# Design review: a nanobody against Vairimorpha MAD1

The target is MAD1 from Vairimorpha, a component of the spindle assembly checkpoint, and the sequence used may cover only one domain. The site combines an exposed strand edge, a largely hydrophobic helical surface and a short glycine-containing loop.

Target sequence: MTSPLASITTDFENLKEYFIKYKKYITGILGYKIDLKDDKIILSSLYSFDSEDLLIFNINKENLELVNNSFASQFNNEIQIYLIKGGSVPAFLSAVTLNLFNQKTFT

Starting nanobody (VHH): QVQLVESGGGLVQAGGSLRLSCAASGSISDLNTVGWYRQAPGKQREVVATSIGNFLIWYADSVKGRFTISRDNDKNTVDLQMNNLKPEDTADYYCRASKLERGSGIPEYWGQGTQVTVSS

Predicted structure:
């Protein structure tokens, strides 16, 4: 018979392993490593050239805001077309992925 | 099929505030985007602030910290609170909405606009 503390500890370790697996597959399928830190959602593209090449969304209550850092500013056309006018975060992220993939394969 | 009506424009002194409202013919929760654009005389129409889905907000750099977009579920409006107004904010302000519909393109709906004049 496991103690209540030992059972709770085992459940935490099982949840951690499950989350690590889901994060790996989501990263591979969607092309972004996603981290949540300090009320920010931080996306690192699998095709970025630099560890500082991050898309960052600030969480403000129920809403996200894209941080206009130096990396994001490279995608002003994609922001206008897919995010602002198109109203689609997934389309925007896909366009960034395609842009980076094209840069990496044709340079 | 989506009708948008703006209100709240007017004349205000620099440093003042105005609140614009955009009423939609259907529920605002059914809109993929709803937001505010503006057009000053002789200039192209530009985005001011827009709400994307129920979770992302975009602000033009020129208005960050001064303008706030919000939903008013009781009135079924999307409002733009404009604080610390400057003469360069003088423009016609337009509400824009879009819906995700099957087919090519993303249909856009525009209001008739409301005039904001900021005097120095």

The structures and all effects on binding described here come from computation, not experiment. Numbering is sequential along each chain and follows no antibody scheme.

In the starting model, the binder's CDR2 pairs with the target strand at Leu64 and lays side chains against the target's Phe57, Ile79, Leu83, Ile84 and Val89. CDR1 and CDR3 meet the target's Lys85, Gly86 and Gly87. Each round alters the best design so far, the incumbent, and is compared with it.

## Round 1: Binder positions 32, 57 and 59

Three changes come together: asparagine 32 to isoleucine, isoleucine 57 to leucine and tyrosine 59 to lysine. In CDR1, Asn32 hydrogen-bonds to the backbone of target Gly86 and Gly87. In CDR2, Ile57 rests on target Asn63 and pairs with the Leu64 backbone, while Tyr59 lies against target Glu65.

The variant scores far below the starting design, which stays. It has no reliable modelled pose, so no single change can be blamed.

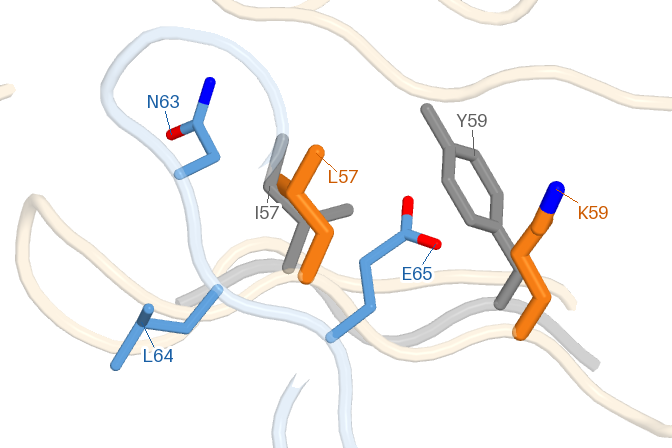
Isoleucine 57 to leucine and tyrosine 59 to lysine near target Asn63, Leu64 and Glu65, with old side chains gray, new ones orange and target residues blue. These views use one predicted model apiece and draw its polar contacts as dashes; some don't hold up in repeat predictions, and the text doesn't count them.

## Round 2: Binder position 33

The change is threonine 33 to alanine, at a CDR1 residue that only grazes target Gly87.

It is predicted to be helpful, and Ala33 joins the incumbent. Alanine lightly touches target Ile84 and Gly87, while binder Asn32 loses its hydrogen bond to Gly87 and binder Ile106 leaves Gly86. These contacts do not explain the gain, though a smaller side chain may fit more easily.

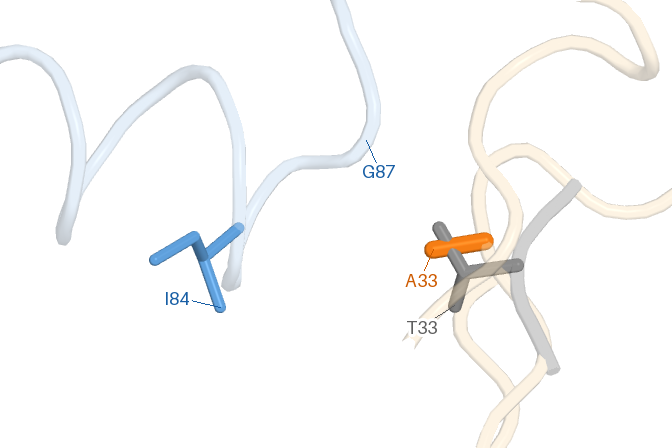
Threonine 33 to alanine beside target Ile84 and Gly87.

## Round 3: Binder position 59

Tyrosine 59 to lysine now comes alone, replacing the ring that lies against target Glu65.

The change is predicted to be harmless but brings no gain, so tyrosine stays. Lysine finds no lasting target contact despite the nearby acid. An exposed, flexible charge may be as well served by water as by a salt bridge.

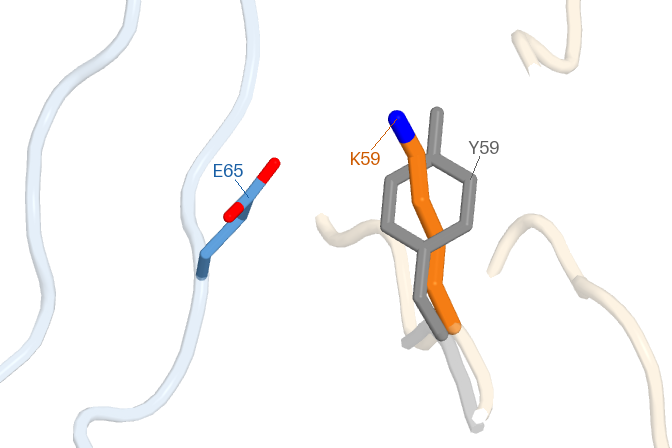
Tyrosine 59 to lysine near target Glu65.

## Round 4: Binder position 32

Asparagine 32 to tyrosine puts an aromatic ring in place of the small amide resting on target Gly87.

This scores far below the incumbent and is dropped. Tyr32 reaches both Gly87 and Ser88 of the target, so wider contact is no guarantee of improvement. The ring is probably too bulky to sit comfortably against this loop.

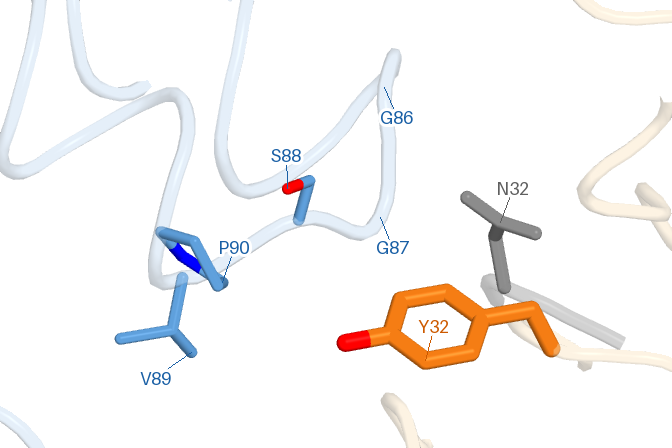
Asparagine 32 to tyrosine beside the target stretch from Gly86 to Pro90.

## Round 5: Binder positions 32, 57 and 98

This round combines asparagine 32 to alanine, isoleucine 57 to leucine and serine 98 to arginine. Asn32 sits on target Gly87, Ile57 meets target Asn63 and Leu64, and Ser98 in CDR3 brushes target Lys85 and Gly86.

The set scores level with the incumbent and is not kept. Ala32 and Leu57 preserve the old contacts. Arg98 hydrogen-bonds to the backbone of target Lys85 and Gly86, and binder Arg96 adds a bond to the Ile84 backbone, but binder Leu56 loses target Val89. Gains and losses may cancel.

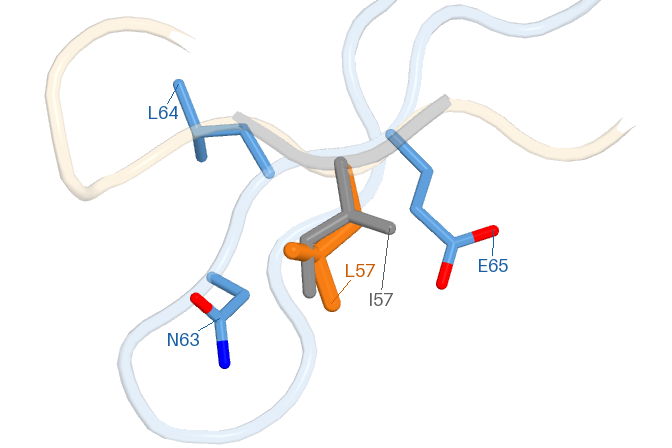
Isoleucine 57 to leucine along target Asn63, Leu64 and Glu65.

## Round 6: Binder position 96

The change is arginine 96 to glutamine. This CDR3 arginine lies along target Lys85 and hydrogen-bonds to its backbone.

Glutamine is predicted to be harmful, and arginine remains. Gln96 holds no steady contact with the target. Arginine's reach and its guanidinium group probably suit the exposed backbone carbonyl at the end of the helix.

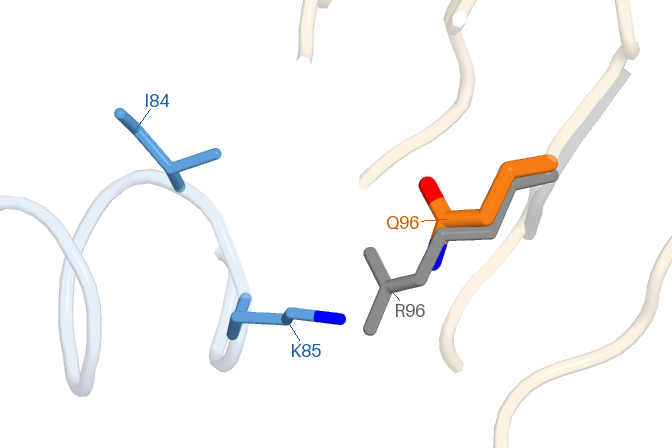
Arginine 96 to glutamine near target Ile84 and Lys85.

## Round 7: Binder position 55

Phenylalanine 55 to histidine alters a CDR2 residue that pairs with the backbone of target Leu64 and presses against Leu64 and Val89.

The swap is predicted to be harmless, without displacing the incumbent. His55 keeps both interactions with Leu64 but loses Val89, suggesting that the Val89 contact is dispensable here.

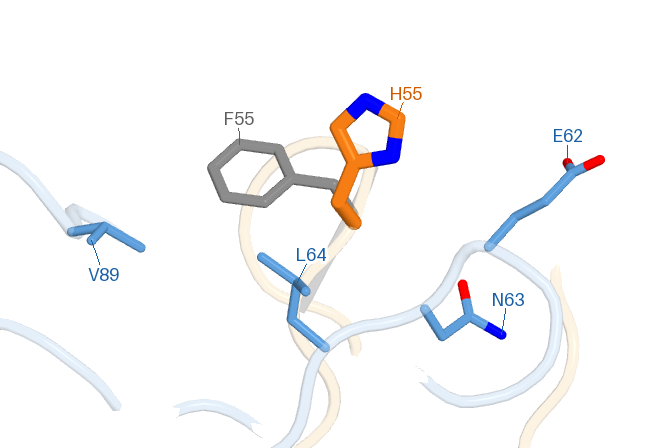
Phenylalanine 55 to histidine among target Glu62, Asn63, Leu64 and Val89.

## Round 8: Binder positions 32, 57 and 98

The changes are asparagine 32 to glycine, isoleucine 57 to threonine and serine 98 to tryptophan. The old residues meet, respectively, the target's Gly87, its strand at Asn63 and Leu64, and, faintly, its Lys85 and Gly86.

Together they are predicted to be very harmful and are discarded. No dependable pose emerges. A looser CDR1, a less hydrophobic strand residue or a crowded CDR3 could each contribute.

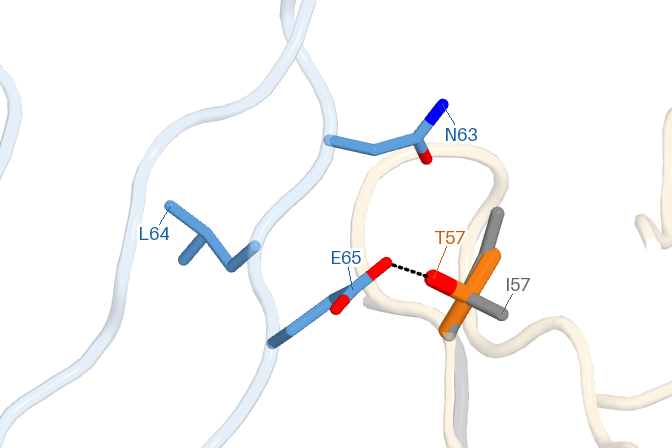
Isoleucine 57 to threonine by target Asn63, Leu64 and Glu65.

## Round 9: Binder positions 32, 57 and 96

Asparagine 32 to aspartate comes with isoleucine 57 to glutamate and arginine 96 to glycine. These residues contact target Gly87, the Asn63–Leu64 strand segment and Lys85, respectively.

The variant scores far below the incumbent and is set aside, with its placement uncertain. Removing the arginine plausibly hurts, as in round 6, and the new acids may be unwelcome near target carbonyls and Glu65. The effects cannot be separated.

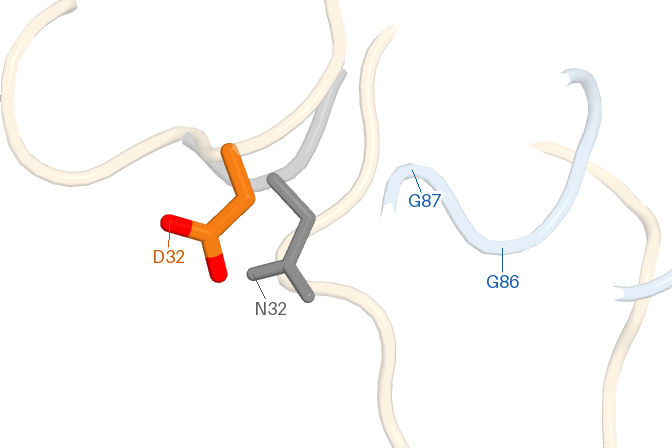
Asparagine 32 to aspartate near target Gly86 and Gly87, with the variant laid onto the earlier design's pose.

## Round 10: Binder position 33

Alanine 33 to glutamate replaces a methyl group that lightly touches target Ile84 and Gly87.

The change is predicted to be strongly harmful, so alanine stays. Glu33 makes the same faint contacts and gains no charged partner on the target. With alanine ahead of both threonine and glutamate, the position seems to favor something small and nonpolar.

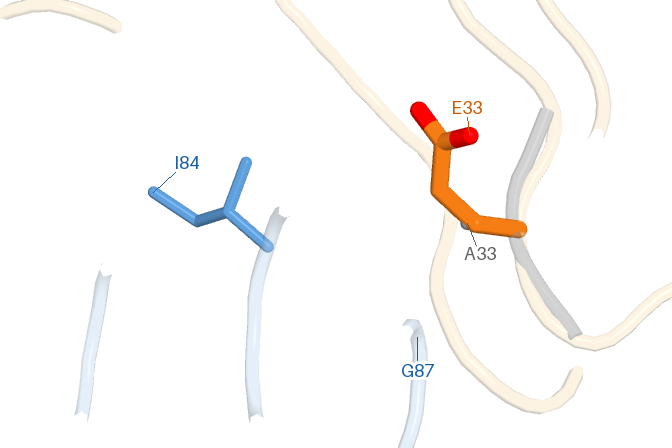
Alanine 33 to glutamate beside target Ile84 and Gly87.

## Round 11: Binder positions 56, 59 and 96

This round makes three changes: leucine 56 to tyrosine, tyrosine 59 to isoleucine and arginine 96 to lysine. Leu56 in CDR2 nestles among target Phe57, Leu64, Leu83 and Val89, Tyr59 lies on target Glu65, and Arg96 bonds to the target Lys85 backbone.

The combination scores far below the incumbent and is not adopted. Tyr56 extends to target Glu65 and Leu66, bonding to the latter's backbone, and binder Lys64 gains a salt bridge to Glu65. Ile59 and Lys96, however, scarcely reach their partners. Crowding at position 56 and the lost arginine bond are both plausible causes.

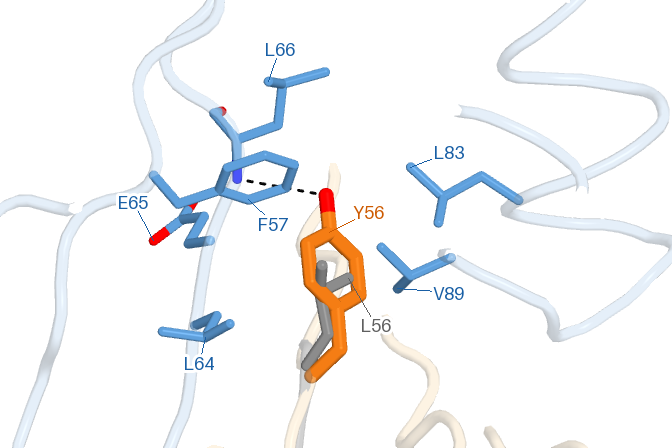
Leucine 56 to tyrosine among target Phe57, Leu64, Glu65, Leu66, Leu83 and Val89.

## Round 12: Binder position 52

Isoleucine 52 to alanine shortens a CDR2 side chain that sits against target Leu83 and Gly87.

Alanine is predicted to be very harmful, and isoleucine is retained. Ala52 touches only Gly87. Binder Leu56 gains that glycine but loses target Phe57 and Leu64, and binder Asn32 loses Gly87. Isoleucine probably both covers Leu83 and holds its neighbors in place.

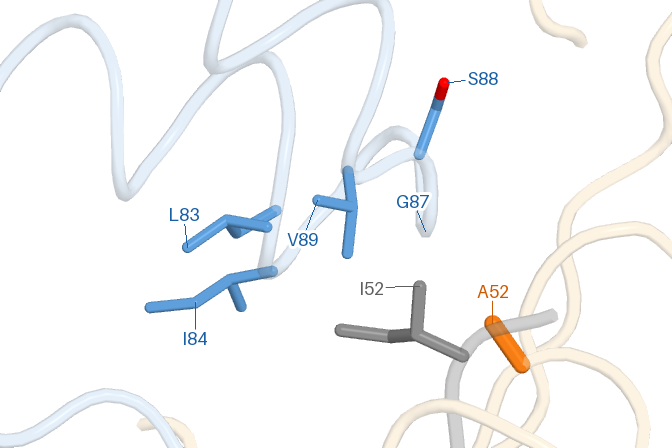
Isoleucine 52 to alanine near target Leu83, Ile84, Gly87, Ser88 and Val89.

## Round 13: Binder position 53

Glycine 53 to alanine adds a methyl group where CDR2 just skims target Gly87.

The variant scores above the incumbent and replaces it, carrying Ala33 and Ala53 forward. The contact with Gly87 stays faint. Binder Ile106 regains target Gly86, but it also does so in several unimproved variants. Alanine may instead help by stiffening the CDR2 turn.

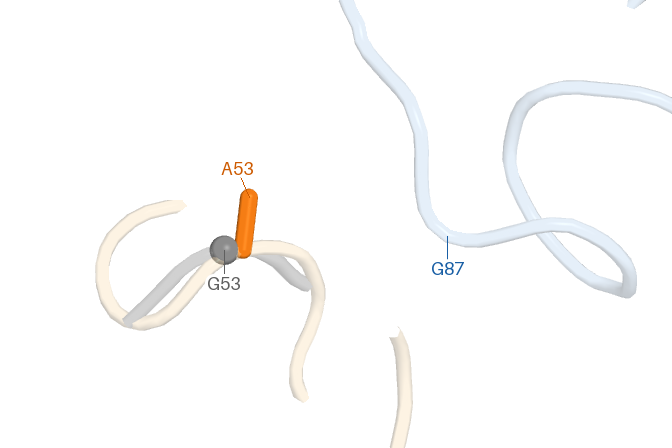
Glycine 53 to alanine next to target Gly87.

## Round 14: Binder position 104

The change is serine 104 to glutamate, at a CDR3 residue with no steady target contact.

It is predicted to be harmless and no better, so serine stays. Glutamate also stays clear of the target, which probably explains why the charge is tolerated.

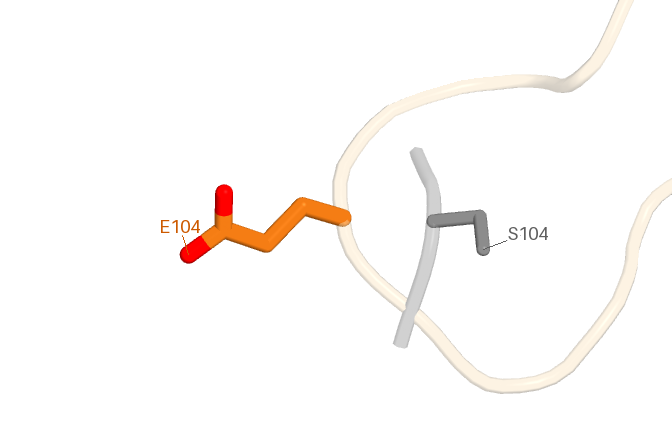
Serine 104 to glutamate, with no target residue close enough to draw.

## Round 15: Binder positions 32, 52 and 55

Asparagine 32 to tyrosine is joined by isoleucine 52 to valine and phenylalanine 55 to tyrosine. Asn32 touches target Gly87, Ile52 covers target Leu83 and Gly87, and Phe55 meets target Leu64 and Val89.

The trio scores far below the incumbent and is dropped, with no trustworthy pose. Tyr32 was costly alone in round 4 and may be again, but the other two changes cannot be judged.

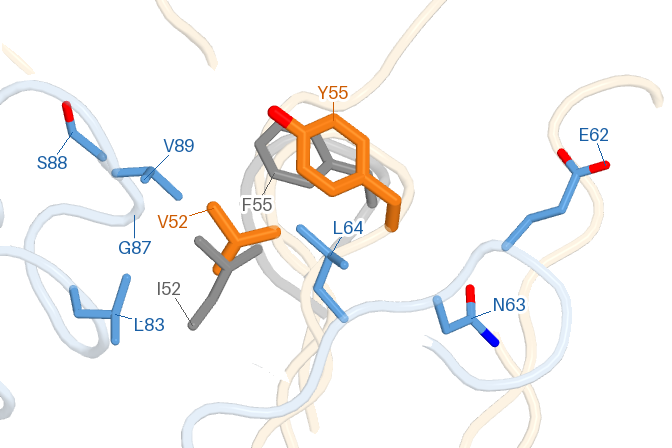
Phenylalanine 55 to tyrosine and isoleucine 52 to valine near target Glu62 to Leu64, Leu83 and Gly87 to Val89.

## Round 16: Binder position 107

Proline 107 to valine alters a CDR3 residue that makes no lasting contact with the target.

The variant scores about even with the incumbent, which stands. Valine makes no steady contact either, and the loop apparently does not depend on proline's rigidity.

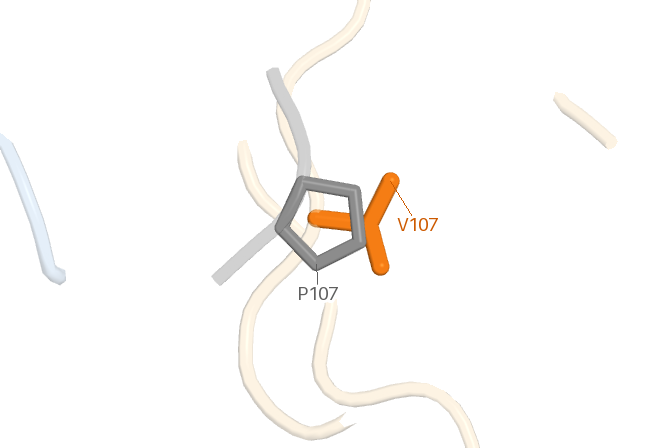
Proline 107 to valine, with no target residue near enough to show.

## Round 17: Binder positions 57, 59 and 98

The changes are isoleucine 57 to leucine, tyrosine 59 to phenylalanine and serine 98 to asparagine. Ile57 meets target Asn63 and Leu64, Tyr59 lies on target Glu65, and Ser98 by now hydrogen-bonds to the target Lys85 backbone.

The set is predicted to be helpful, and all three are kept. Leu57 and Phe59 preserve their predecessors' contacts, while Asn98 loses the hydrogen bond and only brushes target Lys85, Gly86 and Gly87. The contacts offer no clear explanation, and the credit belongs to the group.

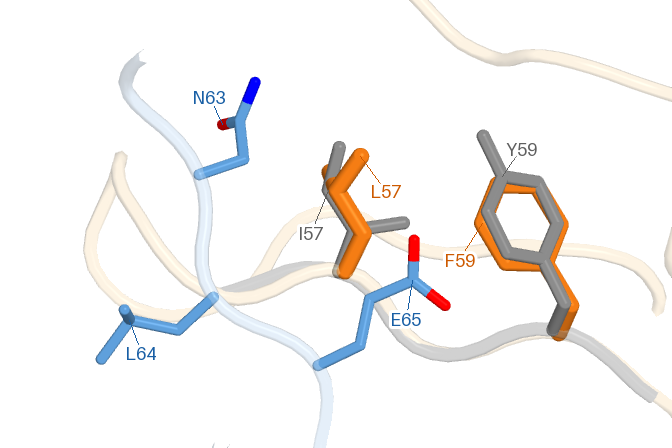
Isoleucine 57 to leucine and tyrosine 59 to phenylalanine along target Asn63, Leu64 and Glu65.

## The final design and what the target wants

The best design is that of round 17, with Ala33, Ala53, Leu57, Phe59 and Asn98. It scores far above the start, and its interface is predicted with confidence.

Final sequence: QVQLVESGGGLVQAGGSLRLSCAASGSISDLNAVGWYRQAPGKQREVVATSIANFLLWFADSVKGRFTISRDNDKNTVDLQMNNLKPEDTADYYCRANKLERGSGIPEYWGQGTQVTVSS

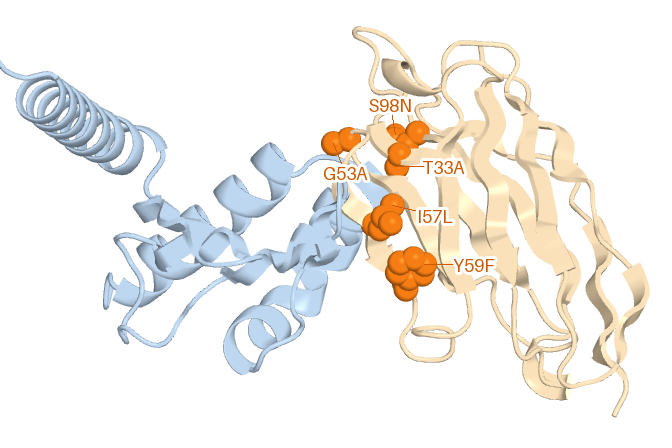
The final complex, with the target pale blue, the binder pale orange and side chains that differ from the start as orange spheres.

The predictions favor a binder whose CDR2 pairs with the target strand at Leu64 through the backbone of positions 55 and 57. Phenylalanine or histidine serves at 55, and leucine or isoleucine at 57. Hydrophobic side chains cover the adjoining surface: binder Ile52 on target Leu83 and Gly87, binder Leu56 on target Phe57 and Leu83, and binder Trp58 on target Ile79 and Ile84. From the framework, Val47 meets target Ile84 and Arg71 hydrogen-bonds to target Asn63. Neither these two nor Trp58 is varied, so their roles rest on the model alone.

Around that core, the predictions favor arginine at binder position 96 for the target's Lys85 backbone, alanine at 33 and 53, and a compact residue such as asparagine at 32. Binder positions 59, 104 and 107 appear more forgiving. The changes predicted to be most harmful on their own, and so the ones to avoid, are a bulky ring at 32, an acid at 33 and cutting isoleucine 52 down to alanine.